# Designing a minibinder against PnuC

The target was the nicotinamide riboside transporter PnuC, from an Acidobacteriota bacterium.

Target sequence: MSHWLAENWFELLAVVLTIYSIWLATKEDIWYYPTGLVALAMYTWLYFHAKLYAESLLQIICFALMVYGWYEWLYGGARHTQLPVTRTPRWGWMWGTAAGVLGSALTILVQLKFTDNPNPWVDSSLFAWSLVAQWMTARKWLENWLLWVVINTVSVPLYIVRWQHGAHLGLTAGLYVGLWLLAIKGYRDWRRSLASA

Starting binder: GKEEKIKELKKERKILIKLLKKAIKNFKKKLKKYLKKIKNGEKDVHKEQNAALLSLFFAQFYFAHLVAVIAEIEDLENQ

Modelled complex:
């Protein structure tokens, strides 16, 4: 156990902080952003040292989206007030879908050309759609939680398979189960917030 | 207005249920093929694994869209 902790403590801290940060997001708490940015930096480091350089680089892009989202939650409402929960507008669905499809295709092509990733199809798709979901979270659109449910449902079996081939991804499979549950909670909580507006 | 929006959403709901059923059938087909190859001890199953995971994604995408439509109908009917 102590040997396991010495090898896995940083991942464990990153998992706990990520879960806590997402729980704050379900409560519309602005502290989601500072705690989430720290967790994201920790996962950038984890992916880099696991030699998953594409995933590490893409986390940096997600960092920029979170900084944008921090500003939007504070000042994106009418007359620079707090941003309320709203439903995703038709244009959001249109551009989100286009970004997800085209982003997946682009990321697949980049990974096929520049990396030795043996399974770029699913990984690239999950990442591109995660960027779309993160953008929807930054806009405080209710349906961001439903997209996270989709992403997490696919991520659990993917990381279980990876865990069978590498011990360091086992906590990450557990993380995605936790995030799956939090996405359902987030949808319910934000739907209530939308109804009371 | 509101009643016309509800009517359009109910039409969309019906279409999504049909699409979801087809997507679930396709996922089951891809999963069965993948599991059969694993049971037979085949080693190169990347294509079947990808097909199963991607079909799961599409089924889940239709399910999520259906949940969103049902929720909007309920919210409009309770106003």
């Amino acid at each position: 156990m102590s040997h396991w902790l010495a090898e896995n403590w940083f991942e464990l801290l990153a998992v706990v902080l990520t879960i806590y940060s997402i729980w704050l997001a379900t409560k519309e708490d602005i502290w989601y952003y500072p705690t989430g940015l720290v967790a994201l930096a920790m996962y950038t480091w984890l992916y880099f040292h696991a030699k998953l350089y594409a995933e590490s680089l893409l986390q940096i892009i997600c960092f920029a989206l979170m900084v944008y989202g921090w500003y939007e939650w504070l000042y994106g409402g009418a007359r620079h007030t707090q941003l309320p929960v709203t439903r995703t507008p038709r244009w959001g669905w249109m551009w989100g879908t286009a970004a997800g499809v085209l982003g997946s295709a682009l990321t697949i092509l980049v990974q096929l050309k520049f990396t030795d990733n043996p399974n770029p199809w699913v990984d690239s798709s999950l990442f591109a759609w995660s960027l779309v979901a993160q953008w929807m979270t930054a806009r405080k659109w209710l349906e961001n939680w439903l997209l996270w449910v989709v992403i997490n449902t696919v991520s659990v079996p993917l990381y279980i398979v990876r865990w069978q081939h590498g011990a360091h991804l086992g906590l990450t499979a557990g993380l995605y189960v936790g995030l799956w549950l939090l996405a359902i909670k987030g949808y319910r909580d934000w739907r209530r917030s939308l109804a009371s507006a | 207005g509101k009643e016309e929006k509800i009517k359009e959403l109910k039409k969309e709901r019906k279409i999504l249920i049909k699409l979801l059923k087809k997507a679930i059938k396709n996922f089951k087909k891809k999963l069965k093929k993948y599991l059969k190859k694993i049971k037979n001890g085949e080693k190169d199953v990347h294509k079947e694994q990808n097909a199963a995971l991607l079909s799961l994604f599409f089924a889940q995408f239709y399910f999520a869209h259906l949940v969103a439509v049902i929720a909007e109908i309920e919210d409009l009917e309770n106003q």

Every structure and outcome here was predicted by computer, and none was tested experimentally.

## The middle and C-terminal end of the binding helix

Our first trial combined F57V and Q60H in the binder's second helix. Phe57 had rested on the target's Trp129, Val150 and Val154, and Gln60 on its Val150 and Thr153. The predicted effect on binding was a large reduction. The variant could not be placed reliably. Valine may have been too short to reach the hydrophobic surface, though either change could have been responsible.

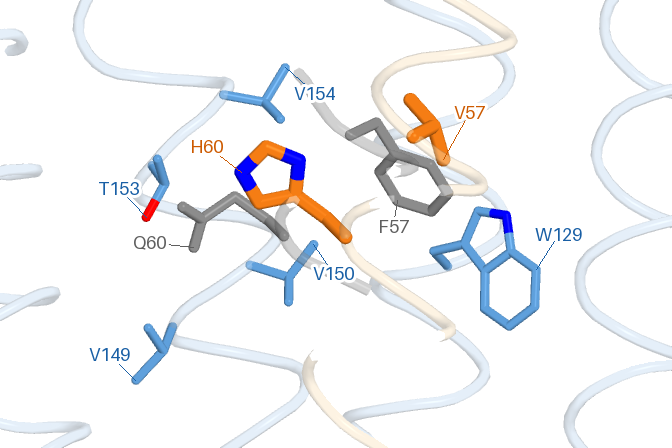
F57V and Q60H near target Trp129, Val150, Thr153 and Val154, with old side chains gray, new ones orange and target residues blue. The close-ups each come from a single predicted structure, whose polar contacts are dashed; the discussion ignores those that don't recur across predictions.

Next came N50Y with A71E. Asn50 had hydrogen-bonded to the target's Asn119, while Ala71 touched its Arg191 and bonded to it through the backbone. This variant was predicted to bind worse. Glu71 formed salt bridges with target Arg87 and Arg191, but the binder's Glu74 lost its own, and Tyr50 traded a hydrogen bond for contact with target Ile108 and Trp121. Those losses perhaps outweighed the gains.

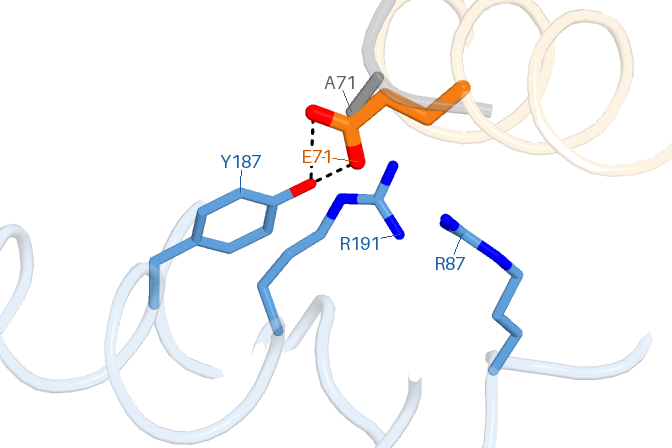
A71E beside target Arg87, Tyr187 and Arg191.

Then consider A68S. Ala68 had only grazed the target's Arg87, Glu143, Leu146 and Tyr187. Predicted affinity rose. Serine hydrogen-bonded to Glu143, probably helping by offering that carboxylate a partner with little added bulk. This design became the template, our best so far and the base for further changes.

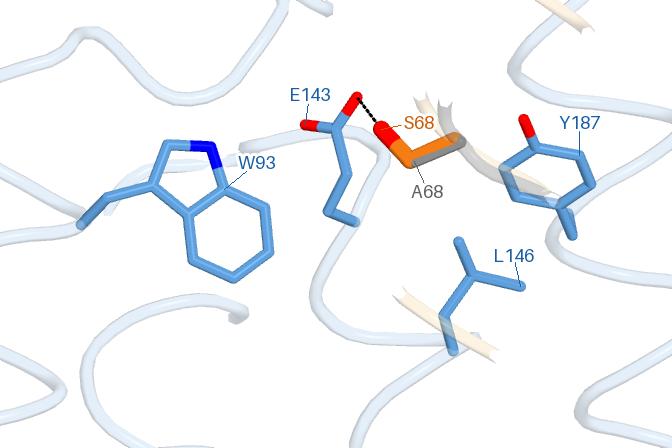
A68S among target Trp93, Glu143, Leu146 and Tyr187.

Once A71D replaced the alanine lying against target Arg191, the modelled interaction remained about as strong. Aspartate made a salt bridge with Arg191 and a hydrogen bond with target Tyr187, but stripping water from a charged group may have cost as much as these bonds returned. We kept alanine.

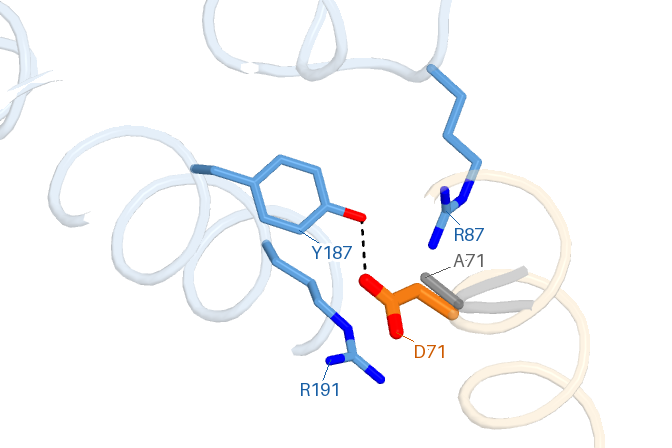
A71D beside target Arg87, Tyr187 and Arg191.

D75K reversed the charge of a binder residue that had formed salt bridges with target Arg87 and Arg191. The effect on predicted binding, judged against the template, was a steep drop. No dependable binding arrangement emerged. Lysine presumably replaced two attractions with repulsion.

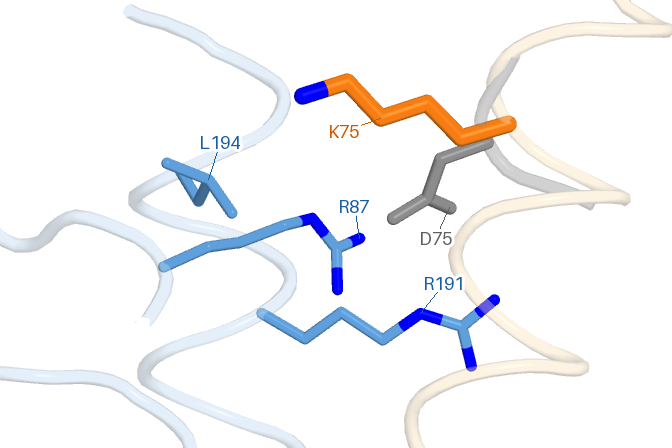
D75K near target Arg87 and Arg191, with the variant superimposed on the earlier design's pose.

The following trial paired F57I with A71D, altering the binder's contacts with target Trp129, Val150 and Val154, and with Arg191. This variant was expected to bind far worse. Ile57 retained only Trp129, and the binder's Leu56 also lost target Val154. Because A71D alone had been neutral, suspicion fell on isoleucine, which, like valine, branches near the backbone and has limited reach.

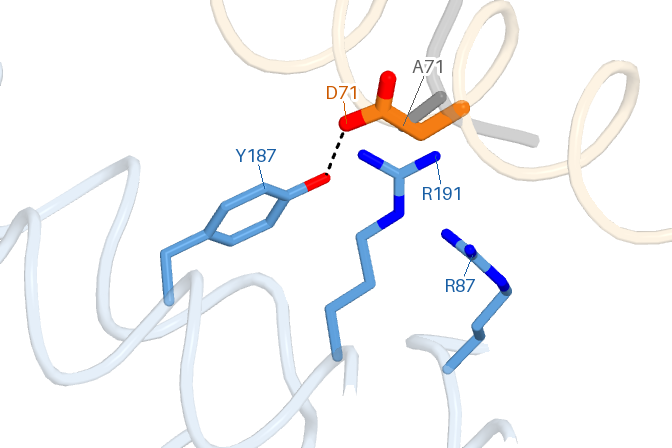
A71D, from the pairing with F57I, near target Arg87, Tyr187 and Arg191.

## Around target Asn119 and along the helix

Now take H46Y with N50E. His46 had scarcely reached the target's Asn119, while Asn50 bonded to it and leaned on target Trp121. Relative to the template, computed affinity was raised. Tyr46 settled against target Pro118, Glu50 hydrogen-bonded to the backbone of target Trp121 and Val122, and the binder's Gln49 took over the bond to Asn119. Glutamate likely suited this spot because the first turn of a helix exposes backbone NH groups that a carboxylate can cap. Both changes entered the template.

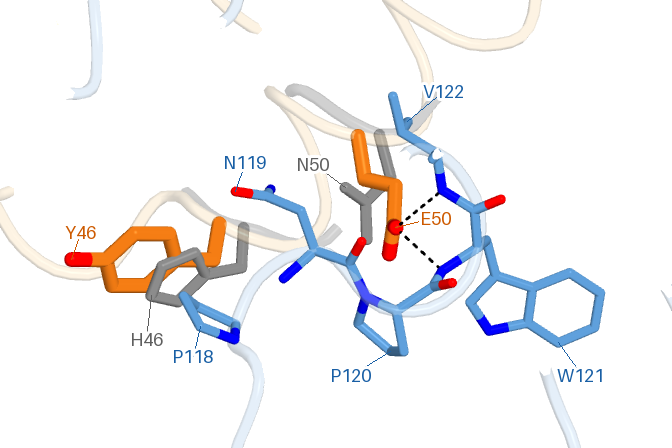
N50E and H46Y beside target Pro118, Asn119, Trp121 and Val122.

Ala64 had touched the target's Leu146, and Glu72 its Arg87. With A64I and E72L introduced, the modelled interaction weakened sharply. Ile64 added target Val150 and Leu72 still met Arg87, but the binder's Ser68 lost its hydrogen bond. Crowding at 64 or the missing negative charge at 72 could have been the cause.

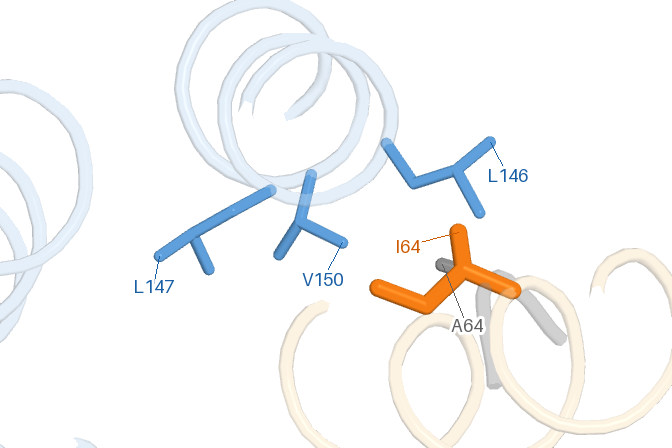
A64I near target Leu146, Leu147 and Val150.

We then tried E50L and A71Q, replacing the glutamate bonded to the target's backbone and the alanine against its Arg191. The predicted effect was a large loss of binding. Gln71 bonded to target Tyr187, but Leu50 touched only target Trp121, and the binder shifted, losing its hold on target Pro118 and Asn119. Leucine's inability to cap a helix was a plausible reason, although A71Q was never tested alone.

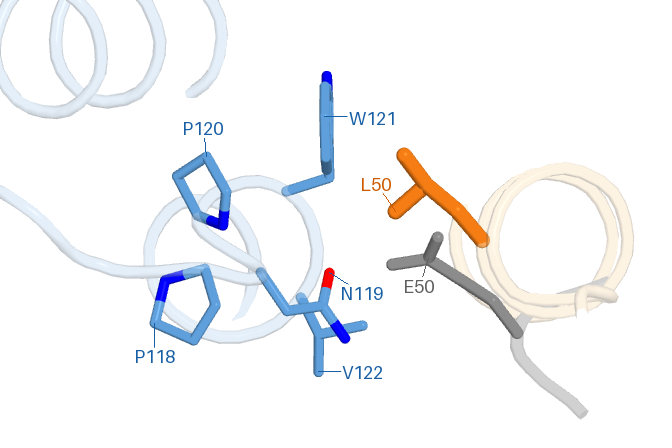
E50L beside target Asn119, Trp121 and Val122.

F57M and Q60S revisited the binder residues covering target Trp129, Val150, Thr153 and Val154. This variant was predicted to bind better. Met57 lay on target Ser125 and Val154, Ser60 kept Val150, and the binder's Leu56 regained Thr153, although Ser68's hydrogen bond disappeared. A long, flexible methionine beside a small serine may have let the helices fit more comfortably. The pair joined the template, with the credit shared.

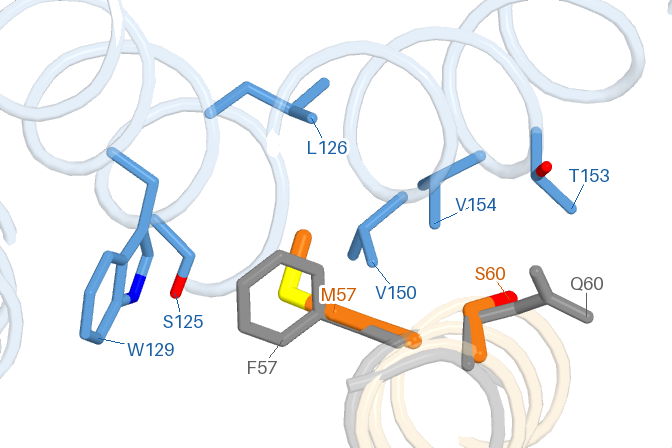
F57M and Q60S facing target Ser125, Trp129, Val150, Thr153 and Val154.

Consider next E50M with S68W. Glu50 had bonded to the backbone of target Trp121 and Val122, while Ser68 now only brushed target Glu143 and its neighbours. Expected affinity fell greatly. Met50 touched just target Asn119, the binder's Tyr46 and Gln49 lost their contacts, and Trp68 pressed against Glu143. Losing the cap again probably hurt, and tryptophan's bulk may have contributed.

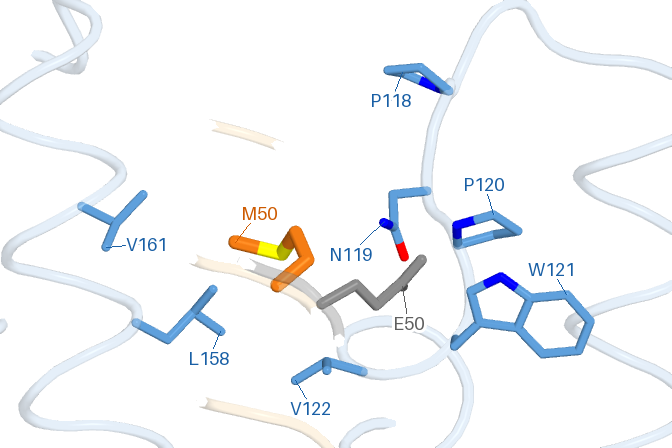
E50M near target Asn119, Trp121 and Val122.

## The edge at target Pro118

Once Y46E removed the binder's ring from target Pro118, the computed interaction persisted essentially unaltered. Glu46 hardly reached Pro118 or Asn119, suggesting that the ring's contact had been worth little.

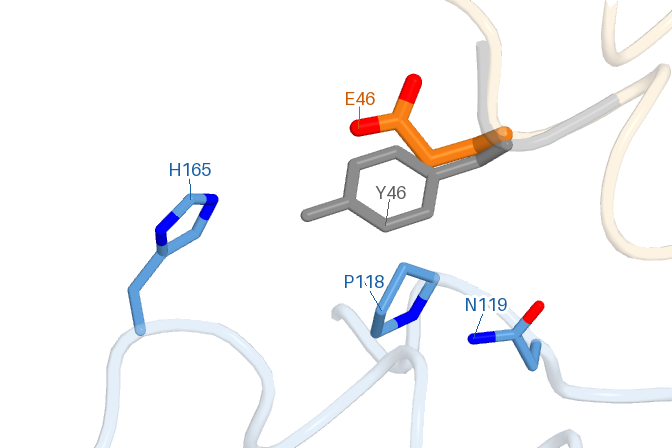
Y46E near target Pro118, Asn119 and His165.

Y46V put a small hydrophobic residue in place of the same tyrosine on target Pro118. The predicted effect on binding was neutral. Valine also made almost no contact. This tolerance suggested that N50E had supplied most of the earlier gain with H46Y. Tyrosine stayed in the template.

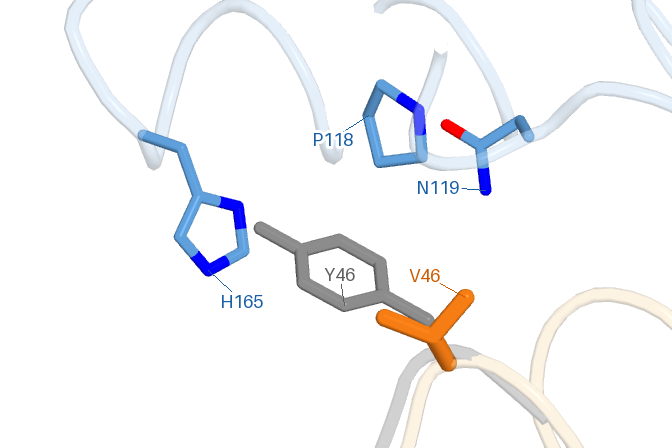
Y46V near target Pro118, Asn119 and His165.

## The central face of the helix

L53V came together with S68R. Leu53 had nestled against target Val122, Pro157 and Leu158, while Ser68 sat loosely near target Glu143. The variant was modelled to bind much worse. Val53 reached only target Trp121 and Val122, and Arg68 lay on target Leu146 and Tyr187 without pairing with Glu143. The binder moved, and Glu50 lost its backbone bonds. A shorter anchor at 53, excess bulk at 68, or both may have unseated it.

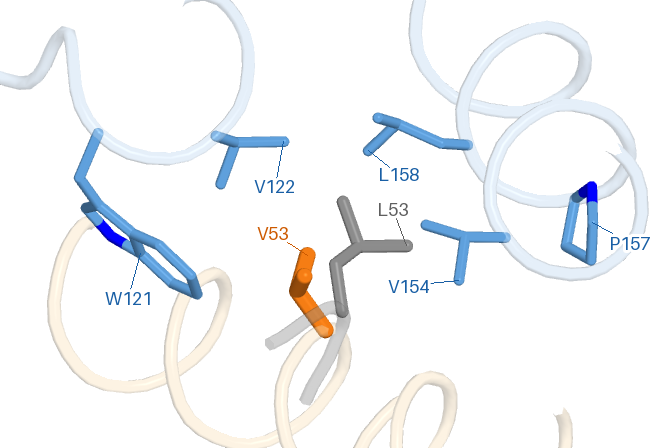
L53V among target Trp121, Val122, Pro157 and Leu158.

Take S60R, at the binder serine touching target Val150. Relative to the template, predicted affinity was lowered. Arginine added contact with target Thr153, but probably placed too much bulk and an unpaired charge against a largely hydrophobic surface.

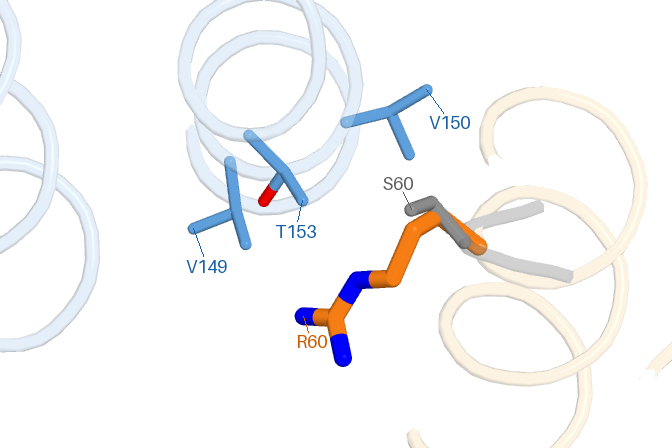
S60R facing target Val149, Val150 and Thr153.

## What the target wants

The best design carried H46Y, N50E, F57M, Q60S and A68S. It was predicted to bind far better than the starting binder, with a confidently modelled interface.

Final binder: GKEEKIKELKKERKILIKLLKKAIKNFKKKLKKYLKKIKNGEKDVYKEQEAALLSLMFASFYFAHLVSVIAEIEDLENQ

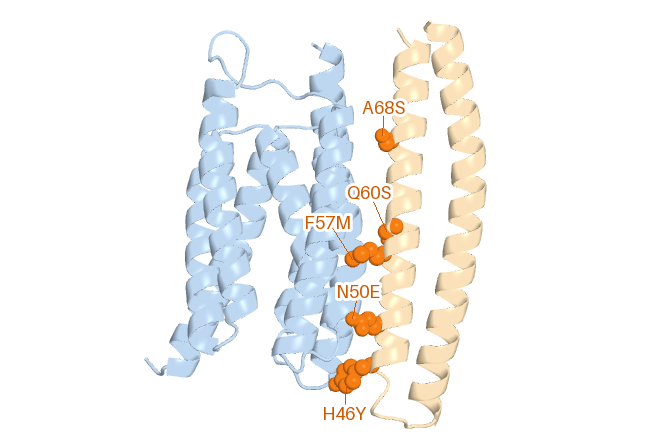
The final complex, with the target pale blue, the binder pale orange and side chains that differ from the start shown as orange spheres.

The predictions favored a helix with polar anchors on both sides of a hydrophobic middle. At one end, binder Glu50 capped the backbone of target Trp121 and Val122, supported by Gln49 on target Asn119, while position 46 was permissive. At the other, binder Glu74 and Asp75 paired with target Arg191, and Asp75 also with Arg87. Between them, the binder's Leu53, Leu54, Leu56, Met57, Phe61 and Val67 covered the target's helices, with small residues at 60, 64 and 68. Alanine sufficed at 71.

The predictions argued against lysine at 75 and arginine at 60, and fairly clearly against isoleucine at 57. On the weaker evidence of paired changes, they also discouraged hydrophobic residues at 50 or 72, valine at 53 or 57, and added bulk at 64 or 68.